Interviewer: The target is the FAD assembly factor SdhE from Chromatiaceae: MDHATAHLSGSSAIDEEEKRRLRWSCRRGLLELEHLLGGFLDTGFERLSPAERQAFTALLAEDDQRLNDWFFGRSLPCDPQRRALIARILAEVSVLPPPADP

The starting nanobody, numbered sequentially, is: QVQLVESGGGLAKPGGSLRLSCVATGTLGNIIAWGWYRQAPGKDRELVAEINYAGTTKYADSVKGRFTISRDDAKNAVYLQMSDLKSEDTAVYYCNIELVRLARGRIVRDDYWGQGTRVTVSS

The predicted pose of the binder on its target:
């Protein structure tokens, strides 16, 4: 298991309070989706442009049923930017815990 | 189920142009990449061009500067504009789509392929 312990130095400004708020917003009724979103917050969010970060925040505001349908591949959002973001999340998170883990 | 329908193949002369199209239909999930591959007689299938979810493109060295991949998300379509065609471009061209989705316990990647469209470049 690789640890994401690399320190980013420089002027990249991610507000730690904002990241904690986003972590809370990653909570879902489906644990697999919660772990996917939280994993992306930990490993991919910092690579997003400001516009993409705003899109991620808006994505977390969607209800669980809609998110489930999109991430399980049952439907697609209309917005191309949102489609690309969901694809990125799924492509960049490589490991999920087993589904029965409380 | 996903179906890919290619069109635009045919006969061209050296220096000519063709535009391949591929339309995806059915239950589409999250698309991470569209690809064009080709297979000449007696050769392995090779990547020609790819465009991913972010719009990033990749080309085989042999087609750089001559071929352009593009996509239309509203139509679920991908295109290959082929210019300055050469006899070595003669092959069956295949559309490929790579999908990704969440599944119980893992992330699943699925590939779908078209039936191919023939491109023949001869003098």
């Amino acid at each position: 298991m690789d640890h994401a312990t690399a320190h980013l130095s420089g002027s990249s400004a991610i507000d730690e309070e904002e990241k904690r708020r986003l972590r809370w917003s990653c909570r879902r009724g489906l644990l697999e989706l919660e772990h996917l979103l939280g994993g992306f917050l930990d490993t991919g969010f910092e690579r997003l442009s400001p516009a993409e970060r705003q899109a991620f925040t808006a994505l977390l505001a969607e209800d669980d049923q809609r998110l489930n349908d999109w991430f399980f591949g049952r439907s697609l959002p209309c917005d191309p930017q949102r489609r690309a973001l969901i694809a990125r999340i799924l492509a960049e998170v490589s490991v999920l815990p087993p589904p029965a883990d409380p | 189920q996903v179906q890919l329908v290619e069109s635009g193949g045919g006969l061209a002369k050296p220096g000519g142009s063709l535009r391949l199209s591929c339309v995806a239909t059915g239950t589409l999930g999250n698309i991470i990449a569209w690809g064009w591959y080709r297979q000449a007689p007696g050769k392995d299938r090779e990547l020609v061009a790819e465009i991913n979810y972010a719009g990033t493109t990749k080309y085989a060295d042999s087609v750089k500067g001559r071929f352009t991949i593009s996509r239309d998300d509203a139509k679920n379509a991908v295109y290959l504009q082929m210019s300055d065609l050469k006899s070595e471009d003669t092959a069956v061209y295949y559309c490929n789509i790579e999908l990704v989705r969440l599944a119980r316990g893992r992330i699943v990647r699925d590939d779908y392929w078209g039936q191919g469209t023939r491109v023949t470049v001869s003098s």

Designer: All structures and binding outcomes here are predicted from modelled complexes, not measured.

Interviewer: The first trial is L28Q/Y53G. Leu28 in CDR1 grazes target Gly73 and Leu76; Tyr53 in CDR2 rests on Ala87 and Arg88 and hydrogen-bonds to Glu92. Claim: this variant binds better. Agree?

Designer: Disagree; predicted binding is far worse, with no reliable pose. Losing the tyrosine's ring and hydroxyl may matter, but either substitution could be responsible.

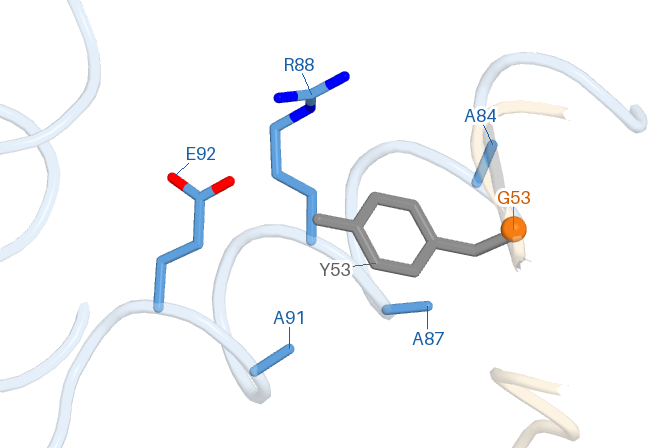
Y53G overlaid on the earlier pose near Ala87, Arg88 and Glu92, with old side chain gray, new orange and target blue. Dashes in these pictures mark polar contacts in a single prediction; only those that persist from model to model count as bonds in the text.

Interviewer: Arg101 in CDR3 lies against target Phe72. Does R101L enhance binding?

Designer: No, it sharply reduces predicted binding, and the placement becomes uncertain. Arginine's reach or charge may suit this aromatic neighbour.

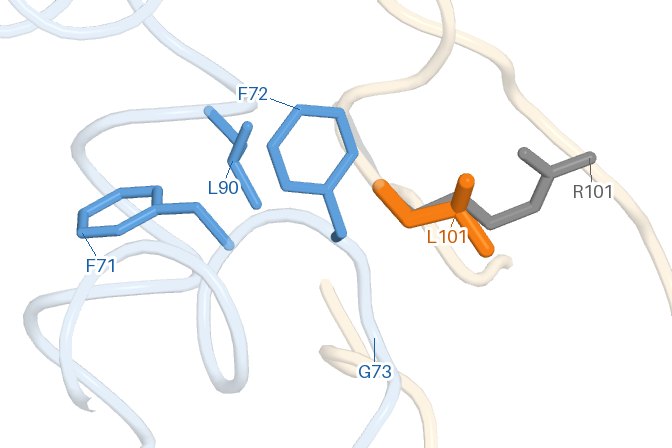
R101L near target Phe72 and Gly73.

Interviewer: Y53D/I107M changes Tyr53 and CDR3's Ile107, which contacts target Val93 and Leu96. Does it gain affinity?

Designer: No, predicted affinity plummets, without a dependable pose. Aspartate might be repelled by target Glu92, though methionine could also contribute.

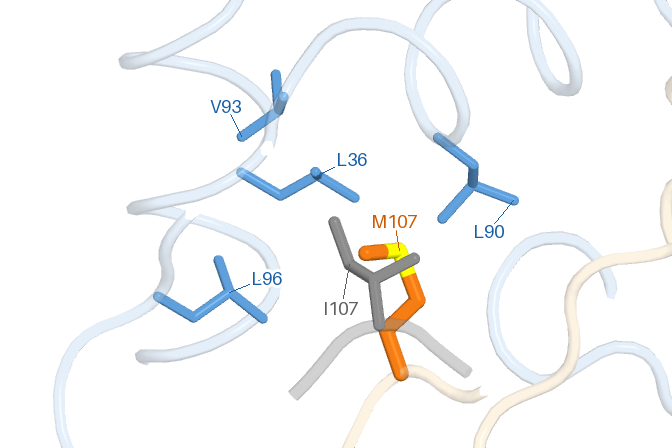
I107M overlaid on the earlier pose near target Val93 and Leu96.

Interviewer: Ile32 in CDR1 touches target Ala91. Is I32Y harmful or helpful?

Designer: Helpful, the prediction suggests, so it enters the baseline. Tyrosine keeps that contact, and binder Ile107 now reaches target Leu90, perhaps reflecting a snugger fit against the helix.

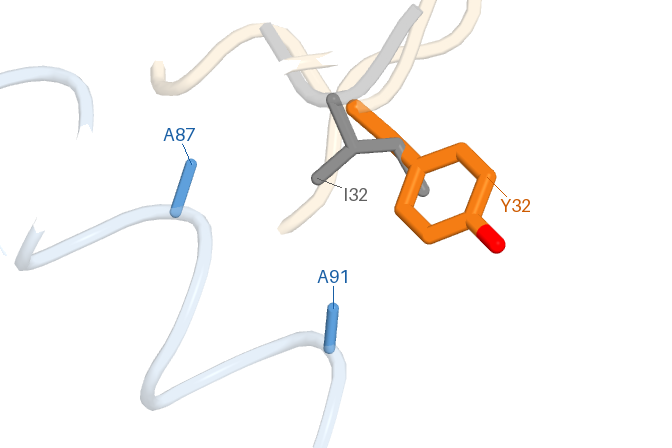
I32Y near target Ala87 and Ala91.

Interviewer: Next is L102H/R106Q in CDR3. Leu102 nestles among target Glu32, Leu33, Leu36, Phe71 and Phe72, with a backbone hydrogen bond to Phe71; Arg106 skims Leu96. I claim it beats the baseline.

Designer: I disagree; it is predicted to bind far worse, with no trustworthy pose. Polar histidine probably suits that greasy pocket poorly, although its effect isn't isolated.

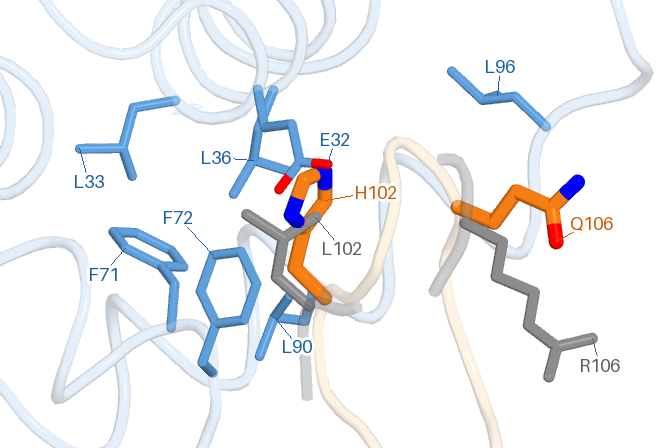
L102H/R106Q near target Leu33, Leu36, Phe71, Phe72 and Leu96.

Interviewer: Binder Leu28 now rests on target Leu76. Does L28F enhance binding?

Designer: No, predicted binding is essentially unaltered, so leucine stays. Phenylalanine meets the same residue, and its extra bulk seems to add nothing.

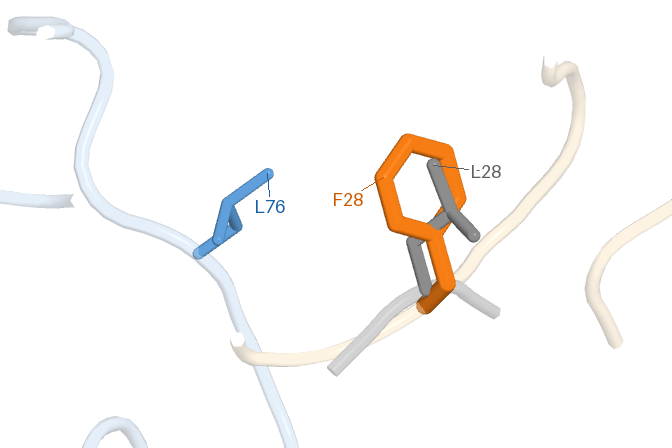
L28F beside target Leu76.

Interviewer: V100L/L102Y changes the pocket leucine and CDR3's Val100, which touches target Leu90. Does affinity rise?

Designer: No, computed affinity falls steeply. Leu100 adds target Ala91, while Tyr102 keeps the backbone bond but loses Leu33. The ring may fit the pocket badly, or the larger Leu100 may shift the loop.

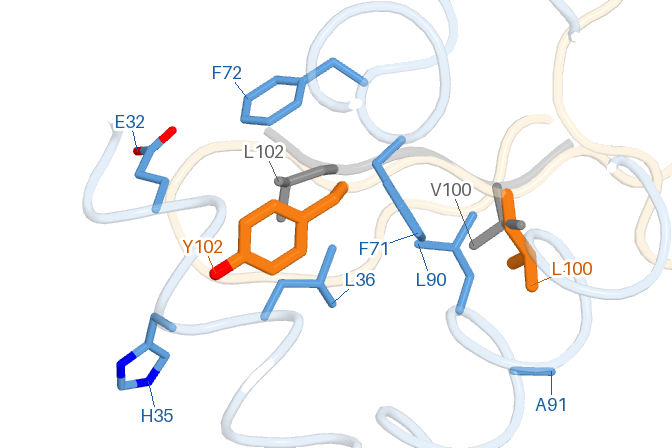
V100L/L102Y near target Leu36, Phe71, Phe72, Leu90 and Ala91.

Interviewer: Gly29 in CDR1 brushes target Gly73 and Leu76. Is G29Y harmful or helpful?

Designer: Helpful in the model, and it joins the baseline. Tyrosine settles against Gly73, whose lack of a side chain plausibly lets a ring approach. The gain comes despite binder Leu102 losing its packing with target Leu36 and Phe71.

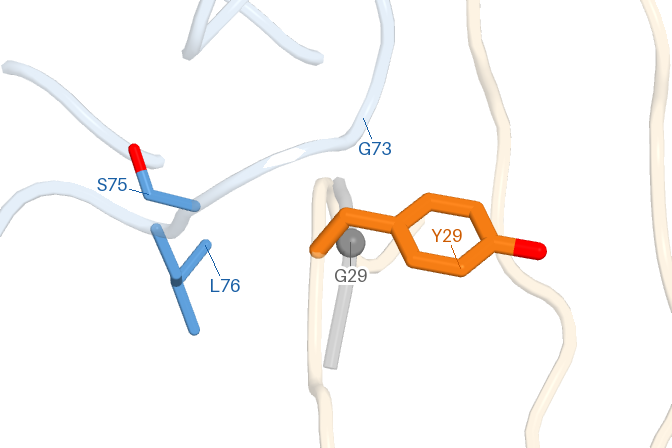
G29Y near target Gly73, Ser75 and Leu76.

Interviewer: Gly105 in CDR3 hydrogen-bonds through its backbone to target Glu32. Claim: G105Y is the better binder.

Designer: Disagree; the prediction is about equal, so glycine remains. Tyrosine contacts Glu32 and Pro97 through Pro99, and binder Leu102 regains Leu33, Leu36 and Phe71. The lost hydrogen bond may offset this.

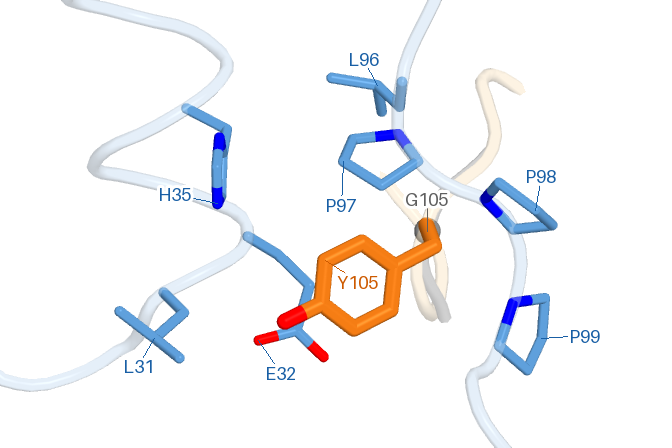
G105Y near target Glu32 and Pro97 through Pro99.

Interviewer: In CDR1, Tyr29 covers target Gly73, and Ile31 lightly touches Leu76 and Ala87. Does Y29F/I31L enhance binding?

Designer: No, it reduces predicted binding. Phe29 keeps Gly73, but Leu31 only grazes Ala87. Binder Leu28 loses Leu76, and framework Asp73 loses target Pro80 and Arg83. Either substitution might have nudged this edge away.

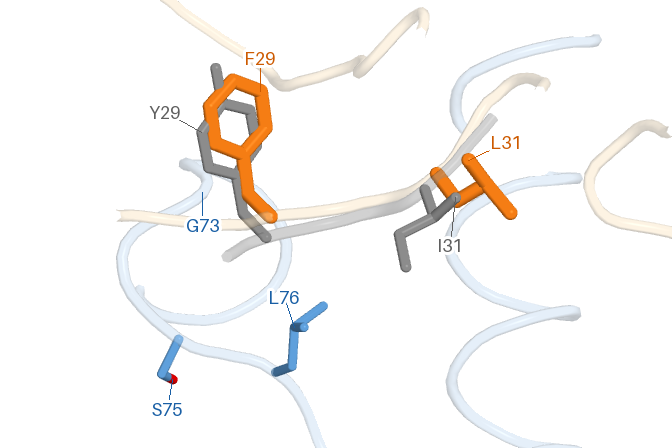
Y29F/I31L near target Gly73, Ser75 and Leu76.

Interviewer: Arg104 in CDR3 only skirts target Glu32 and Phe72. Is R104G a gain-of-affinity substitution?

Designer: No, predicted affinity is about unchanged, and arginine stays. Glycine faintly contacts Glu32 and Pro99; the side chain seemingly contributes little in this baseline.

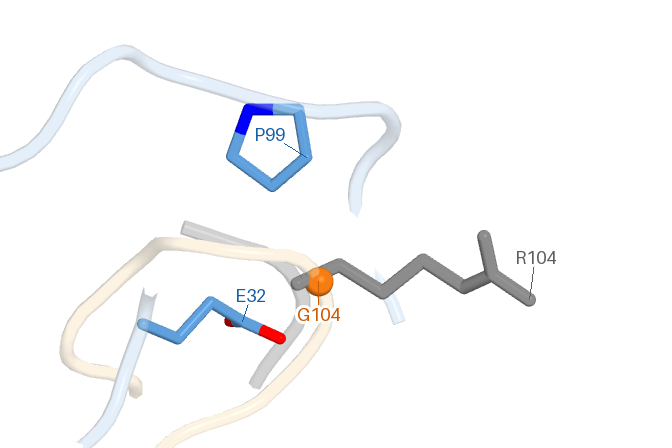
R104G near target Glu32 and Pro99.

Interviewer: Back to binder Gly105 and its bond to target Glu32. Is G105I harmful or helpful?

Designer: Harmful, by the prediction. Isoleucine loses that bond and packs only against Pro99, probably too little compensation, even though binder Leu102 again recovers its pocket contacts.

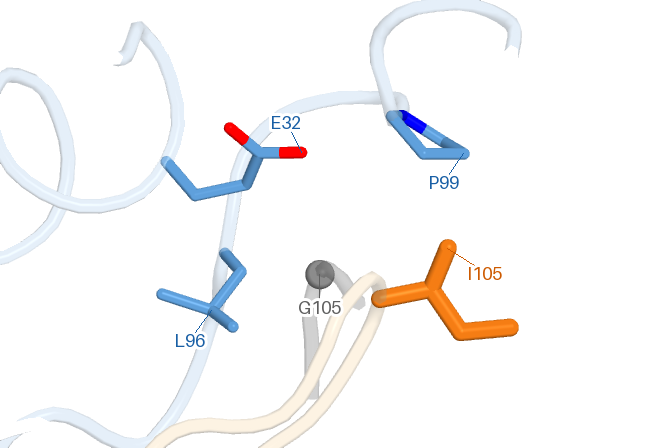
G105I near target Glu32, Leu96 and Pro99.

Interviewer: Binder Leu28 contacts target Leu76, and Arg101 spans Phe72 and Gly73. Claim: L28S/R101S improves on the baseline.

Designer: Disagree; modelled binding is far worse, with no settled pose. Both serines remove packing surface, and the damage echoes R101L, though the blame may be shared.

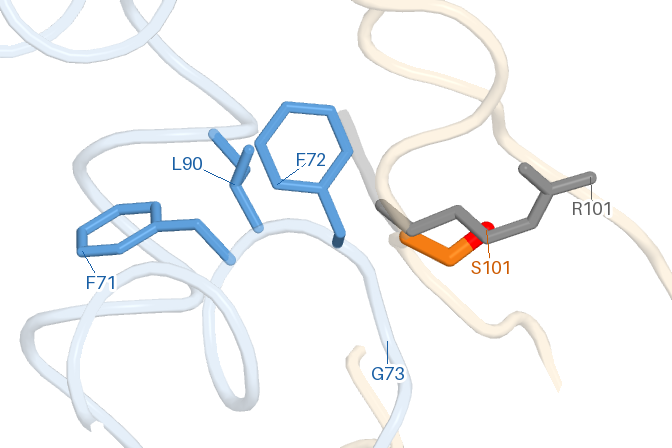
R101S overlaid on the earlier pose near target Phe72 and Gly73.

Interviewer: R101Y/L102N replaces that arginine and its neighbour Leu102, currently against target Glu32 and Phe72 and backbone-bonded to Phe71. Does it enhance binding?

Designer: No, predicted binding drops greatly. Tyr101 retains Phe72 and Gly73; Asn102 retains Phe72 and the bond but loses Glu32. Contacts explain little here; losing the charge or putting an amide in a hydrophobic pocket could be costly.

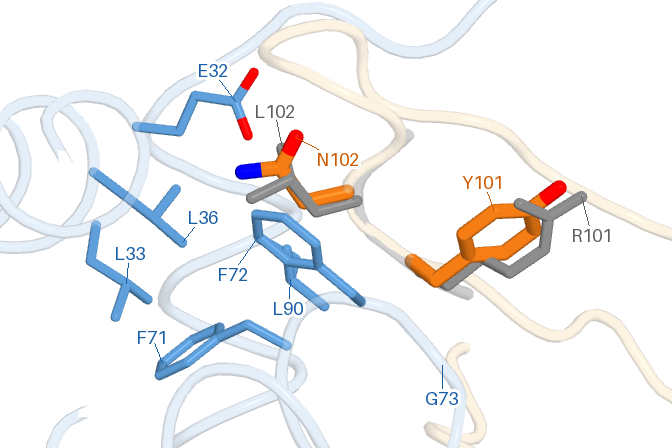
R101Y/L102N near target Glu32, Phe71, Phe72 and Gly73.

Interviewer: Binder Tyr32 touches target Ala91, and Gly105 still bonds to Glu32. Does Y32L/G105W gain affinity?

Designer: Yes, predicted affinity improves, making this the baseline. Binder Leu32 keeps Ala91. Trp105 gives up the bond but spreads across target Leu31, Glu32, His35 and Pro97 through Pro99, while Leu102 regains its pocket contacts. The broad indole may bridge helix and proline-rich tail better than tyrosine, but neither substitution is tested alone.

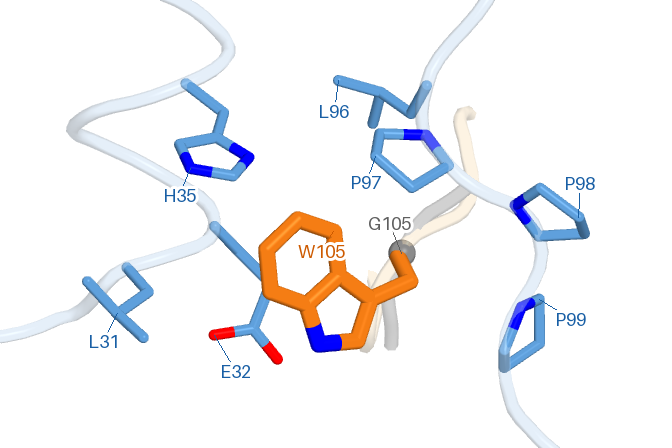
G105W near target Leu31, Glu32, His35 and Pro97 through Pro99.

Interviewer: Binder Leu32 sits against target Ala91. Is L32E harmful or helpful?

Designer: Neither, as predicted, so leucine stays. Glutamate still touches Ala91, and binder Tyr53 recovers a hydrogen bond to Glu92. The position may be exposed enough to tolerate charge.

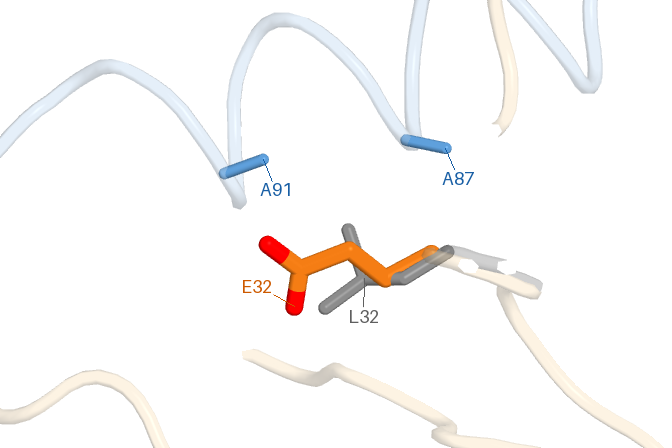
L32E near target Ala87 and Ala91.

Interviewer: Asn30 in CDR1 hydrogen-bonds to target Trp70's backbone and touches Leu90; Tyr53 covers Ala87, Arg88 and Ala91. Claim: N30M/Y53I binds better.

Designer: Disagree; the prediction is far worse. Met30 reaches target Leu76, Pro77, Arg83, Ile86, Ala87 and Leu90 but forfeits the bond. Ile53 touches only Ala84 and Ala87, and framework Asp73 loses Pro80. Extra hydrophobic contact apparently cannot replace the bond, the ring, or both.

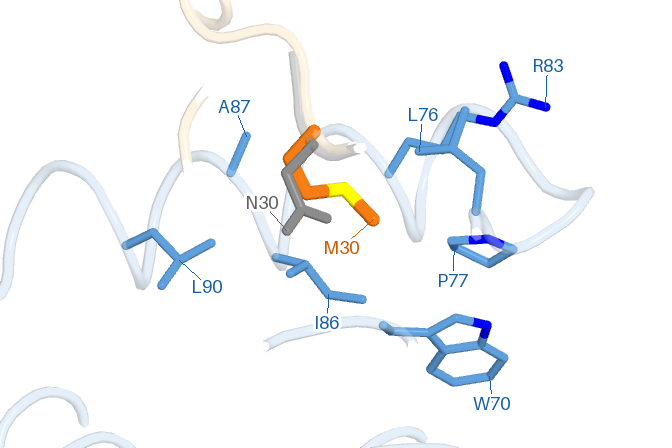
N30M near target Trp70, Leu76, Ile86 and Leu90.

Interviewer: Which design is best overall?

Designer: The one carrying G29Y/I32L/G105W, predicted to bind far better than the start, with a confidently modelled interface: QVQLVESGGGLAKPGGSLRLSCVATGTLYNILAWGWYRQAPGKDRELVAEINYAGTTKYADSVKGRFTISRDDAKNAVYLQMSDLKSEDTAVYYCNIELVRLARWRIVRDDYWGQGTRVTVSS

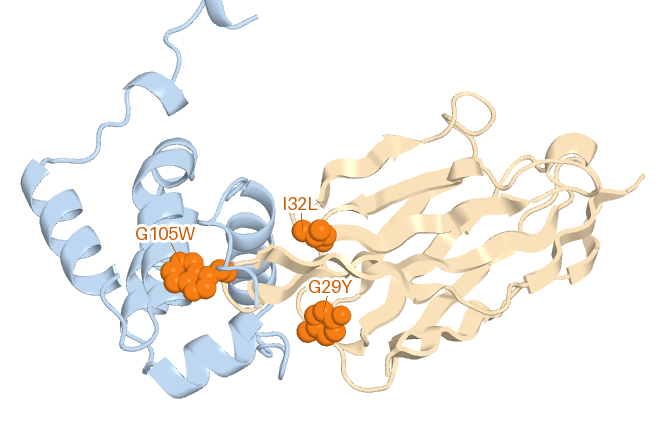
The final complex, target pale blue and binder pale orange, with changed side chains as orange spheres.

Interviewer: What does this target want from a binder?

Designer: The predictions favor a CDR3 anchored by Leu102 in the target's Leu33, Leu36, Phe71 and Phe72 pocket, flanked by Arg101 on Phe72 and compact Val100 on Leu90. They also favor keeping Asn30's bond to target Trp70 and Tyr53's ring over Ala87 and Arg88. Among these, only Arg101 is tested alone.

At the edges, they favor aromatic surface: Tyr29 over target Gly73 and, with less direct evidence, Trp105 between His35 and the prolines. Binder position 28 accepts leucine or phenylalanine, and position 32 tolerates varied chemistry. Arg104 ends up salt-bridged to target Glu32, though it seems dispensable earlier.

They disfavor replacing Arg101, polar or aromatic residues at 102, smaller residues at 53, and isoleucine at 105. More contacts alone do not ensure better predicted binding, especially when they cost a hydrogen bond.